Designing a nanobody against a putative Se/S carrier protein-like domain from Ruminococcus

The target was a putative Se/S carrier protein-like domain-containing protein from Ruminococcus, possibly one domain of it.

Target sequence: MTTTIAMPSLTHAMKGQKVLQAAGYHTQVHKTKQGNAQGCGYSLQVQAGAASVLRLLEQSAVPFLSYTEE

Starting nanobody, numbered sequentially along the chain: QVKLQQSGGGLVQPGGSLRLSCAASESISSAILMGWYRQAPGNQRELVATIFIDGFTNYADSVKGRFTISRDNAKNTVYLQMNNLEPGDTAVYYCNLIRWNDDDDVDGYWGQGTQVTVSS

Predicted structure:
Amino acid sequence: MTTTIAMPSLTHAMKGQKVLQAAGYHTQVHKTKQGNAQGCGYSLQVQAGAASVLRLLEQSAVPFLSYTEE
Amino acid sequence: QVKLQQSGGGLVQPGGSLRLSCAASESISSAILMGWYRQAPGNQRELVATIFIDGFTNYADSVKGRFTISRDNAKNTVYLQMNNLEPGDTAVYYCNLIRWNDDDDVDGYWGQGTQVTVSS
């Protein structure tokens, strides 16, 4: 199961990756081709289900925009 | 630095039970998340169970209904009760703790690992 999380900025994506990696999730930061100057275009891809991933981000004060779960 | 000391593993027959313990060298009352992961030879490490500071728990589908994670803040210890064990549960189990540090960032800590072997 894979969760992809749209992030507000590179800074937030990097912090989210650090938090998730500290908890042992397999996590990658991706830059999307559709991003533009409004700060969109970074996502986290995490090899885990959304429930625990999003709760960890929330409890760690890491904001995110949206998510999809495969 | 938080040290995590694991205990409670071993060899058990299918259908048996074990309780894993993970004792922290400092208070766990402020831990954002504590959890258990496992890794069998040749496989990626996989999440088994997590428990958050607010008590929310999450389990891998393969262990739901058989394993229970719990924490005892007075003893600075997190437990994994494993019931109805199967050969597929054979792995090294690792505990993990996430907490805030003094710089508004987070730190993660891992235990040394404990072997669980389920063999007929």
């Amino acid at each position: 199961m894979t969760t992809t999380i749209a992030m507000p900025s590179l800074t937030h994506a990097m912090k989210g990756q650090k938090v998730l990696q500290a908890a042992g999730y397999h996590t990658q930061v991706h830059k999307t081709k559709q991003g533009n100057a409004q700060g969109c275009g970074y996502s986290l891809q995490v090899q885990a289900g959304a429930a625990s991933v999003l709760r960890l981000l929330e409890q760690s004060a890491v904001p995110f925009l949206s998510y999809t779960e495969e | 630095q938080v040290k995590l000391q694991q205990s409670g593993g071993g060899l058990v027959q299918p259908g048996g039970s074990l309780r894993l313990s993970c004792a922290a060298s400092e208070s766990i009352s402020s831990a954002i998340l504590m959890g258990w992961y496992r890794q069998a030879p040749g496989n990626q490490r996989e999440l088994v169970a997590t428990i958050f500071i607010d008590g929310f728990t999450n389990y891998a589908d393969s262990v739901k209904g058989r394993f229970t994670i719990s924490r005892d803040n007075a003893k600075n210890t997190v437990y994994l009760q494993m019931n109805n064990l199967e050969p597929g549960d054979t792995a090294v189990y690792y505990c993990n703790l996430i907490r805030w540090n003094d710089d508004d960032d987070v730190d993660g800590y891992w235990g040394q690992g404990t072997q669980v072997t389920v063999s007929s």

Every structure and every effect on binding described here was predicted by computer, not measured.

Round 1 made two changes to the nanobody, p.Phe52Tyr in CDR2 and p.Asp105Gln in CDR3. Phe52 had rested against the target's Ser52, Arg55 and Leu56, while Asp105 had formed a salt bridge with its Lys18. Predicted affinity fell, and the starting design remained the template. The variant could not be placed reliably on the target. The added hydroxyl, the lost charge or both could have been responsible.

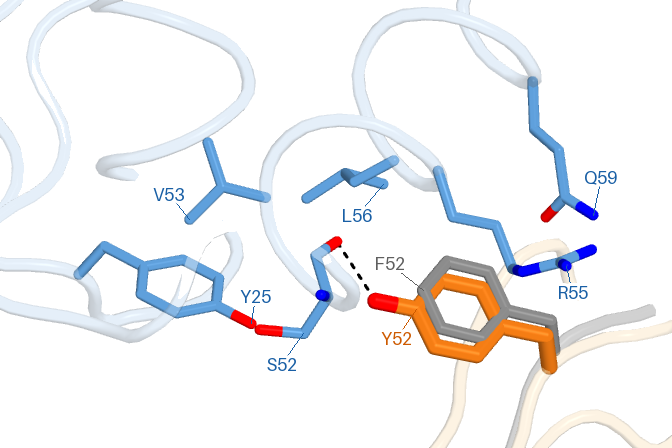
Close-up of p.Phe52Tyr with target residues including Ser52, Arg55 and Leu56, showing the old side chain in gray, the new one in orange and the target's residues in blue. Dashes in these pictures mark polar contacts in a single prediction; the description keeps to bonds found in a majority of the models.

Round 2 introduced p.Ile98Val in CDR3, where isoleucine had lain against the target's helical Ala22 and Ala23. The result was a far better predicted binder and became the template. Valine touched the same alanines, although the binder's Leu47 lost contact with target Tyr25. The contacts did not explain so large a gain, but a side chain one carbon shorter may have let the nanobody sit more comfortably against the helix.

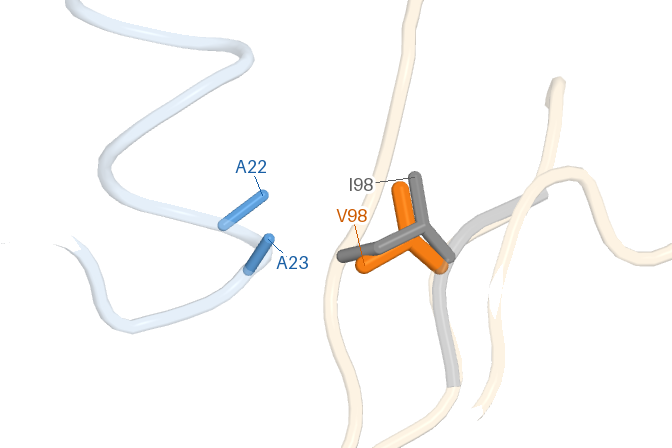
Close-up of p.Ile98Val with target Ala22 and Ala23.

Round 3 tried p.Asn58Asp in CDR2, at a residue that lay against the target's Ser52. Predicted affinity rose, and the change was carried forward. Asp58 made a hydrogen bond to that serine, plausibly because a carboxylate is a strong acceptor for a hydroxyl. Elsewhere, the binder's Leu33 gained contact with target Ala23 and Leu56, and its Arg45 formed a hydrogen bond to the backbone of target Gly24.

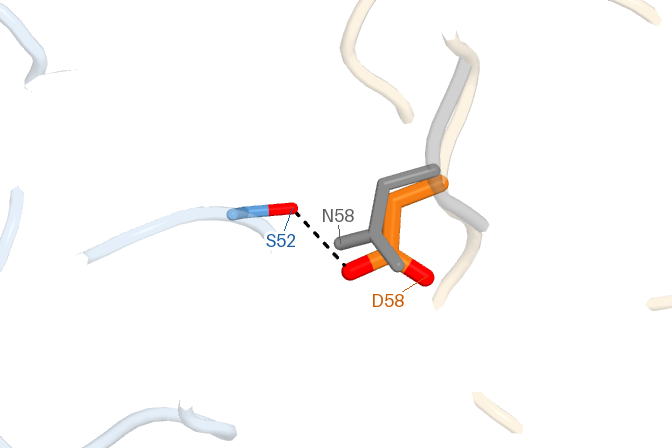
Close-up of p.Asn58Asp with target Ser52.

In round 4, p.Val98Trp replaced the valine, which in the current template touched the target's Ala23. The predicted effect was strongly negative, and valine stayed. No dependable model of the complex emerged. Alanines leave a helix surface shallow, so the partner must approach closely, and a bulky indole ring probably prevented that.

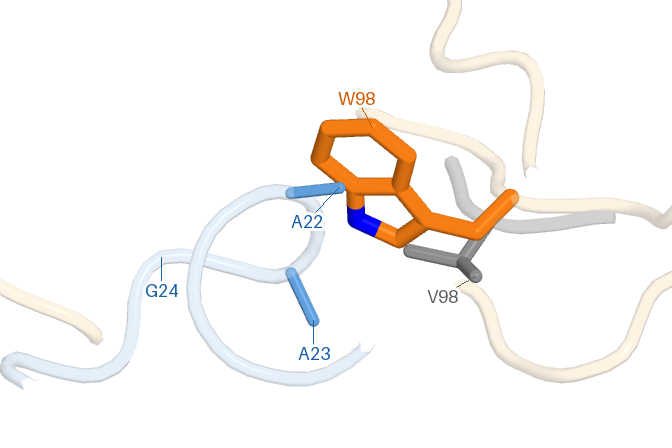
Close-up of p.Val98Trp with target Ala22, Ala23 and Gly24.

Round 5 made p.Asp105Asn, at the binder's salt bridge to target Lys18. Predicted affinity was essentially unchanged, and the template was kept. Asn105 only grazed the lysine, and the binder's Arg45 lost its hydrogen bonds to target Gly24 and His26. The salt bridge apparently contributed little, as often happens when water competes for both charges.

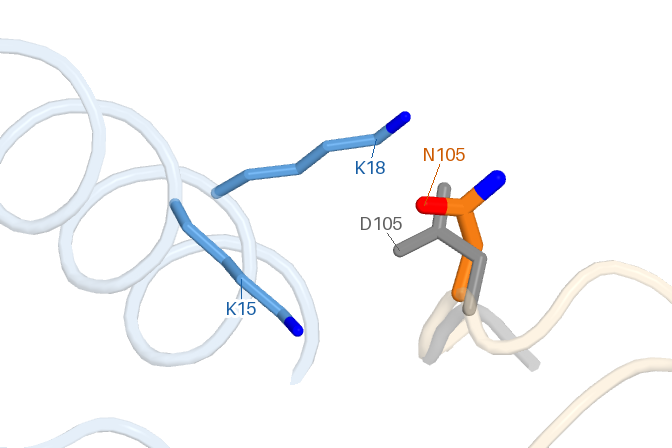
Close-up of p.Asp105Asn with target Lys15 and Lys18.

Round 6 paired p.Phe56Val in CDR2 with p.Gly108Ile in CDR3. Phe56 had covered the target's Ala51 and Arg55, whereas Gly108 had only brushed its Ala22. This was a much poorer predicted binder and was dropped. Its position on the target was uncertain. Losing an aromatic face against arginine could have hurt, as could adding bulk at the glycine, but the round could not separate the two.

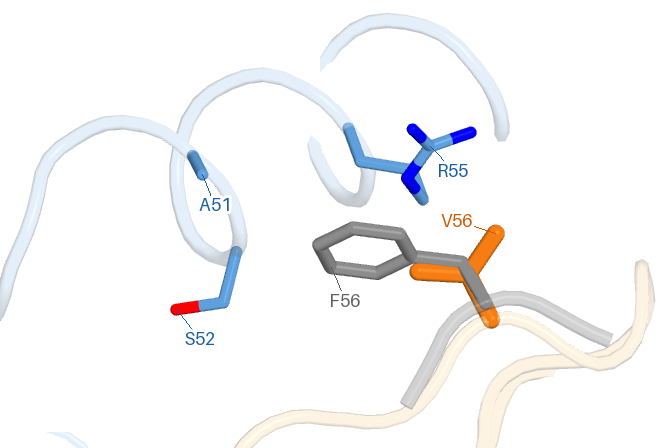
Close-up of p.Phe56Val with target Ala51, Ser52 and Arg55.

Round 7 changed both CDR2 phenylalanines, with p.Phe52Trp and p.Phe56Thr. The first had contacted target Ser52, Arg55 and Leu56, and the second Ala51 and Arg55. Predicted affinity fell sharply, so neither change was kept. Trp52 retained the old contacts and reached target Gln59, while Thr56 made a hydrogen bond to Arg55. However, the binder's Asp58 lost its hydrogen bond to target Ser52, and its Arg45 the one to His26. The new contacts may have come at the cost of overall fit, though neither change could be blamed alone.

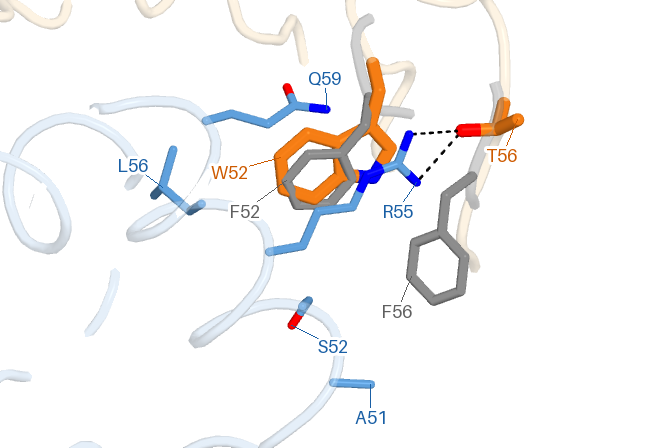
Close-up of p.Phe52Trp and p.Phe56Thr with target Ala51, Ser52, Arg55, Leu56 and Gln59.

Round 8 reversed a CDR3 charge with p.Asp107Lys, where the aspartate had made glancing contact with target Ala22. The predicted effect was neutral, and the template stood. Lys107 lay near the target's Lys18, also positive, but a long, flexible side chain at the edge of an interface can probably keep such repulsion small.

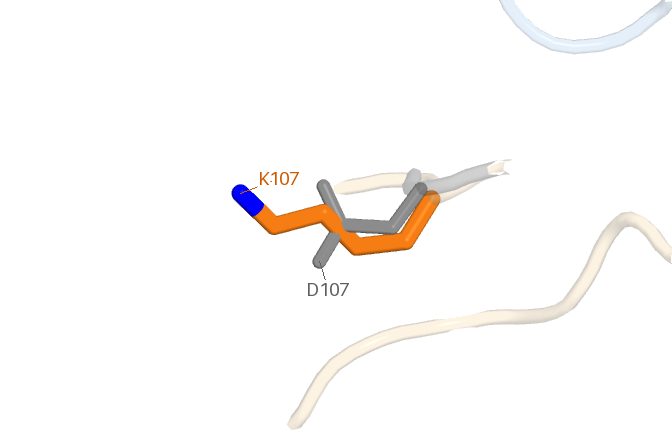
Close-up of p.Asp107Lys, with no target residue near enough to be drawn.

Round 9 tested p.Val98Phe, again at the binder's contact with target Ala23. Predicted affinity dropped steeply, and the change was discarded. The model gave no trustworthy arrangement of the two proteins. With valine ahead of isoleucine and both aromatic rings far behind valine, the likeliest reading was that this position had little room.

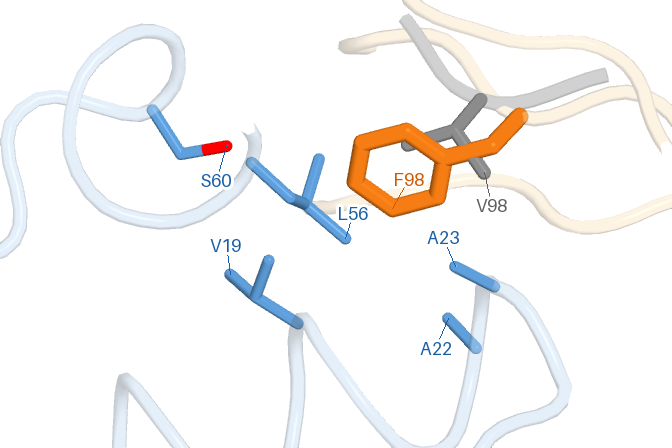
Close-up of p.Val98Phe with target Val19, Ala22, Ala23, Leu56 and Ser60.

Round 10 combined p.Asp54Asn in CDR2 with p.Trp100Phe in CDR3. Asp54 had formed a salt bridge with target Arg55 and a hydrogen bond to Gln59, and Trp100 had lain over target Ser60 and Ala61. The pair made a far poorer predicted binder and was set aside. No reliable binding mode was found. Although both changes looked conservative, one removed a charge and the other shrank a ring, and either might have mattered.

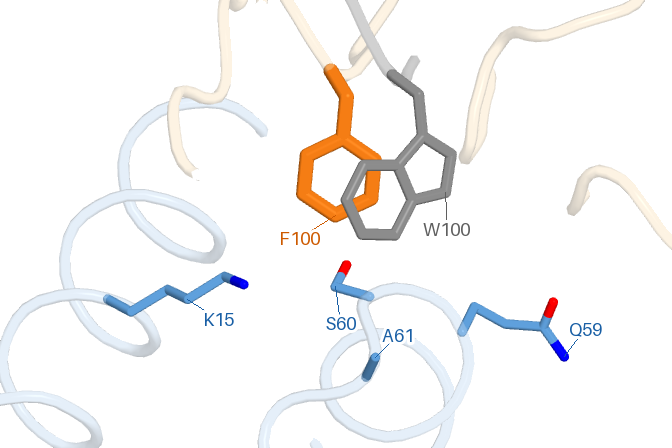
Close-up of p.Trp100Phe with target Lys15, Gln59, Ser60 and Ala61.

Round 11 made p.Phe52Leu alone, at the ring that sat on target Ser52, Arg55 and Leu56. The predicted effect was heavily negative, and phenylalanine was retained. Leucine touched Arg55, Leu56 and Gln59 but not the serine. The binder's Ile53 and Asp54 settled against Gln59 and its Phe56 against the serine, while its framework residues Tyr37 and Arg45 lost contacts along target Ala23 to His26. This suggested that the nanobody had shifted, and that hydrophobicity could not substitute for phenylalanine's shape.

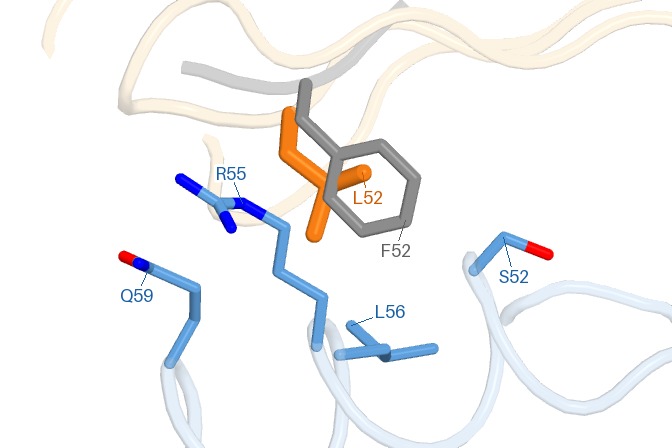
Close-up of p.Phe52Leu with target Ser52, Arg55, Leu56 and Gln59.

Round 12 brought p.Val98Trp together with p.Gly108Phe. Val98 had rested on target Ala23, and Gly108 had skimmed Ala22. Predicted affinity was much lower, and the template was unchanged. The complex could not be modelled with confidence. Since Trp98 had been very damaging by itself, the round said little about Phe108 beyond its failure to compensate.

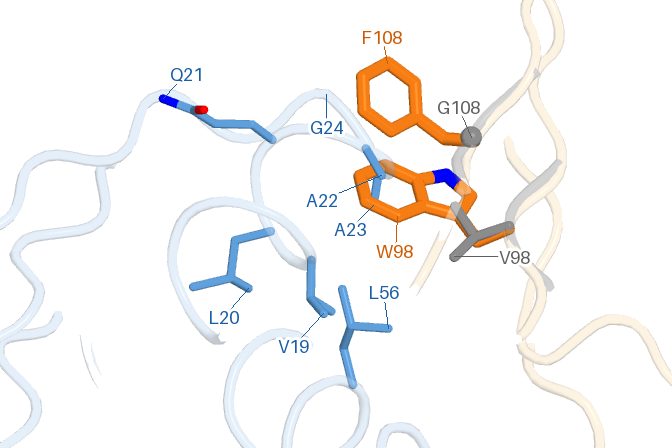
Close-up of p.Val98Trp and p.Gly108Phe, with the variant laid onto the earlier design's pose, among target residues including Ala22, Ala23 and Gly24.

Round 13 tried p.Gly108Asn by itself, at the glycine lying lightly against target Ala22. The variant was a much poorer predicted binder and was not kept. It had no well-defined placement on the target. Such a faint contact hardly explained the loss. Glycine may have been needed because it takes up so little space, or because it permits backbone angles that other residues disfavor.

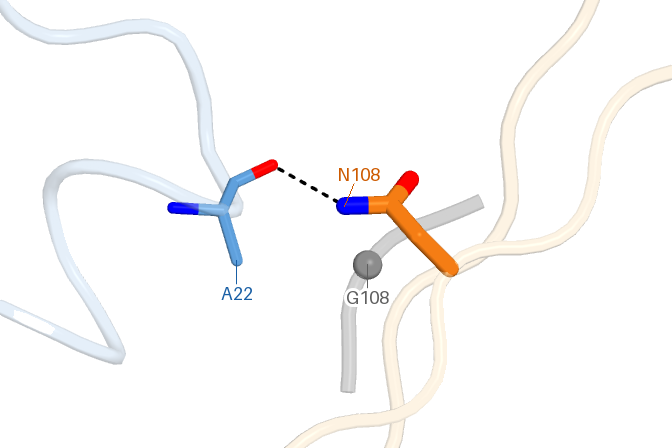
Close-up of p.Gly108Asn with target Ala22.

In round 14, p.Gly108Asp put an acid at the same spot beside target Ala22. Predicted affinity fell a long way, and glycine stayed. Again the binding geometry was unresolved. Neutral and charged replacements had fared alike, which pointed to the presence of a side chain as the likely problem.

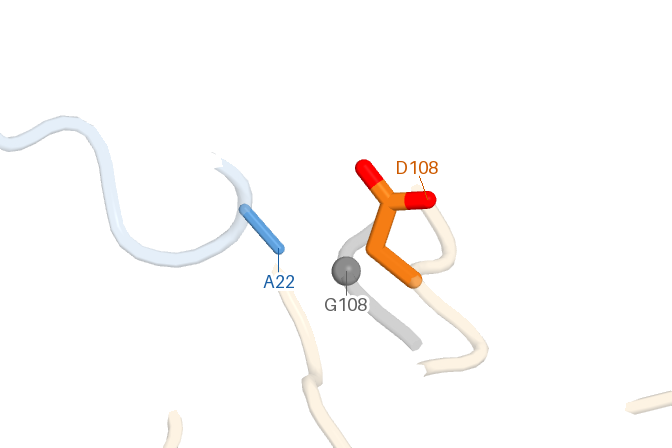
Close-up of p.Gly108Asp with target Ala22.

Round 15 introduced p.Asp104Asn in CDR3, where the aspartate only just reached target Lys15. Predicted affinity held about level, so the template remained. Asn104 kept the same marginal contact, and the binder's Arg45 lost its hydrogen bond to target Gly24. Neither that bond nor the charge at position 104 seemed important.

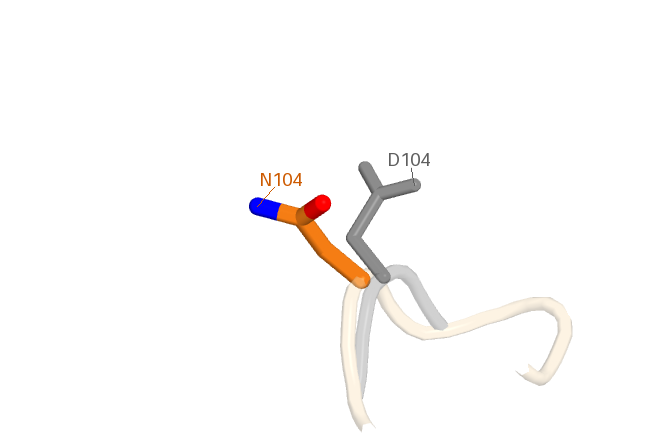
Close-up of p.Asp104Asn, with no target residue near enough to be drawn.

Round 16 joined p.Leu33His in CDR1 to p.Asp107Tyr. Leu33 had touched target Ala23 and Leu56, and Asp107 had grazed Ala22. The predicted effect was negligible, and neither change was adopted. His33 kept leucine's contacts and added a hydrogen bond to target Tyr25, while Tyr107 remained peripheral. The binder's Trp100 gained a hydrogen bond to the backbone of target Gln59, and its Val106 reached Ser60, but its Tyr37 lost packing against Ala23 and its Arg45 the bond to Gly24. Gains and losses may have cancelled.

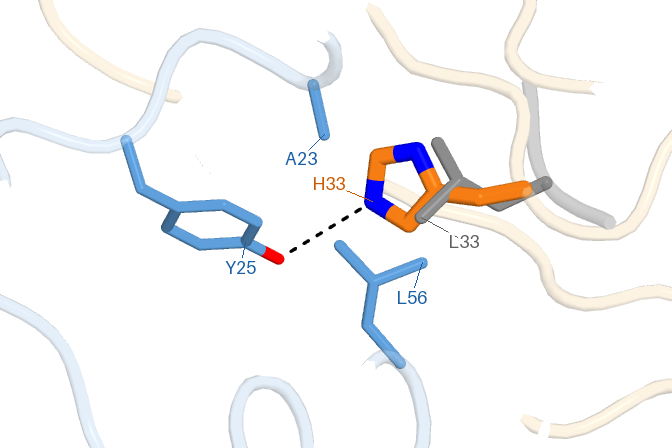
Close-up of p.Leu33His with target Ala23, Tyr25 and Leu56.

Round 17 revisited p.Phe52Tyr, now alone, at the binder's contact with target Ser52, Arg55 and Leu56. Predicted affinity fell markedly, and the change was rejected. No convincing complex was obtained. The site probably lacked room or a bonding partner for the hydroxyl, consistent with a close fit to phenylalanine that leucine had also failed to match. This change could therefore have accounted for the loss in round 1, although that round used an earlier template.

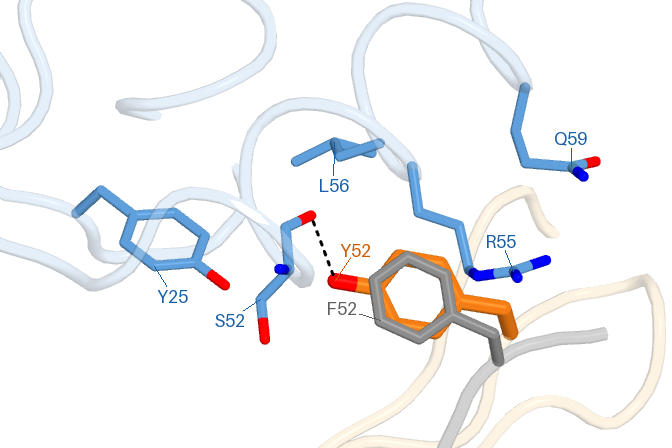
Close-up of p.Phe52Tyr with target Tyr25, Ser52, Arg55, Leu56 and Gln59.

Round 18 combined p.Met34Leu in CDR1 with p.Asp104Gly. Met34 had made no consistent contact with the target, and Asp104 had brushed its Lys15. The predicted effect was positive, and this variant became the template. Neither new residue touched the target steadily, and the binder's Leu33 lost contact with target Leu56, so the contacts did not explain the gain. Altered packing within the nanobody or a freer CDR3 loop was possible, but neither change could be credited separately.

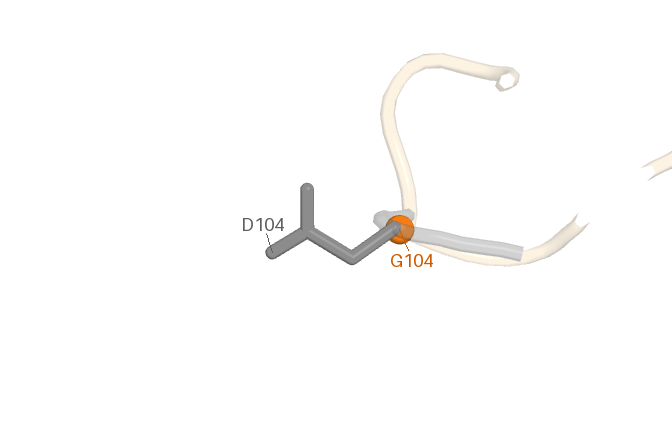
Close-up of p.Asp104Gly, with no target residue near enough to be drawn.

That variant was the best design overall, carrying p.Met34Leu, p.Asn58Asp, p.Ile98Val and p.Asp104Gly. It was a far better predicted binder than the starting nanobody, with a confidently modelled interface.

Final sequence: QVKLQQSGGGLVQPGGSLRLSCAASESISSAILLGWYRQAPGNQRELVATIFIDGFTDYADSVKGRFTISRDNAKNTVYLQMNNLEPGDTAVYYCNLVRWNDDGDVDGYWGQGTQVTVSS

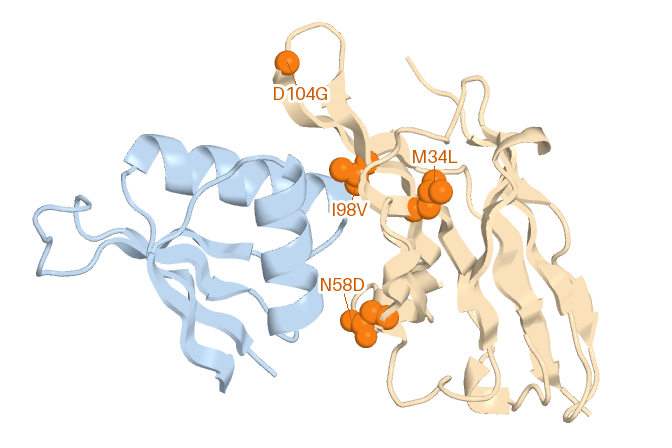
The whole final complex, with the target in pale blue, the binder in pale orange and the side chains that differ from the start as orange spheres.

Taken together, the predictions favored a close fit to two helical patches of the target. Against target Ala22 and Ala23, they favored a small hydrophobic valine at binder position 98 and glycine at 108. The binder's Leu33, Tyr37, Asn96 and Trp110 also lined this patch, with Tyr37 and Asn96 hydrogen bonding to the target backbone, although of these only Leu33 was varied.

Against target Ser52, Arg55 and Leu56, the predictions favored phenylalanine at binder position 52 and a hydrogen-bonding aspartate at 58. The binder's Phe56 and Asp54, which met target Arg55, and its Trp100, over target Ser60 and Ala61, looked worth keeping, but were only changed in pairs. Leucine at binder position 34 and glycine at 104 were likewise favored only as a pair, while the acidic charges at 104, 105 and 107 each seemed dispensable. The predictions argued most clearly against aromatic bulk at 98, a side chain at 108, and tyrosine or leucine at 52.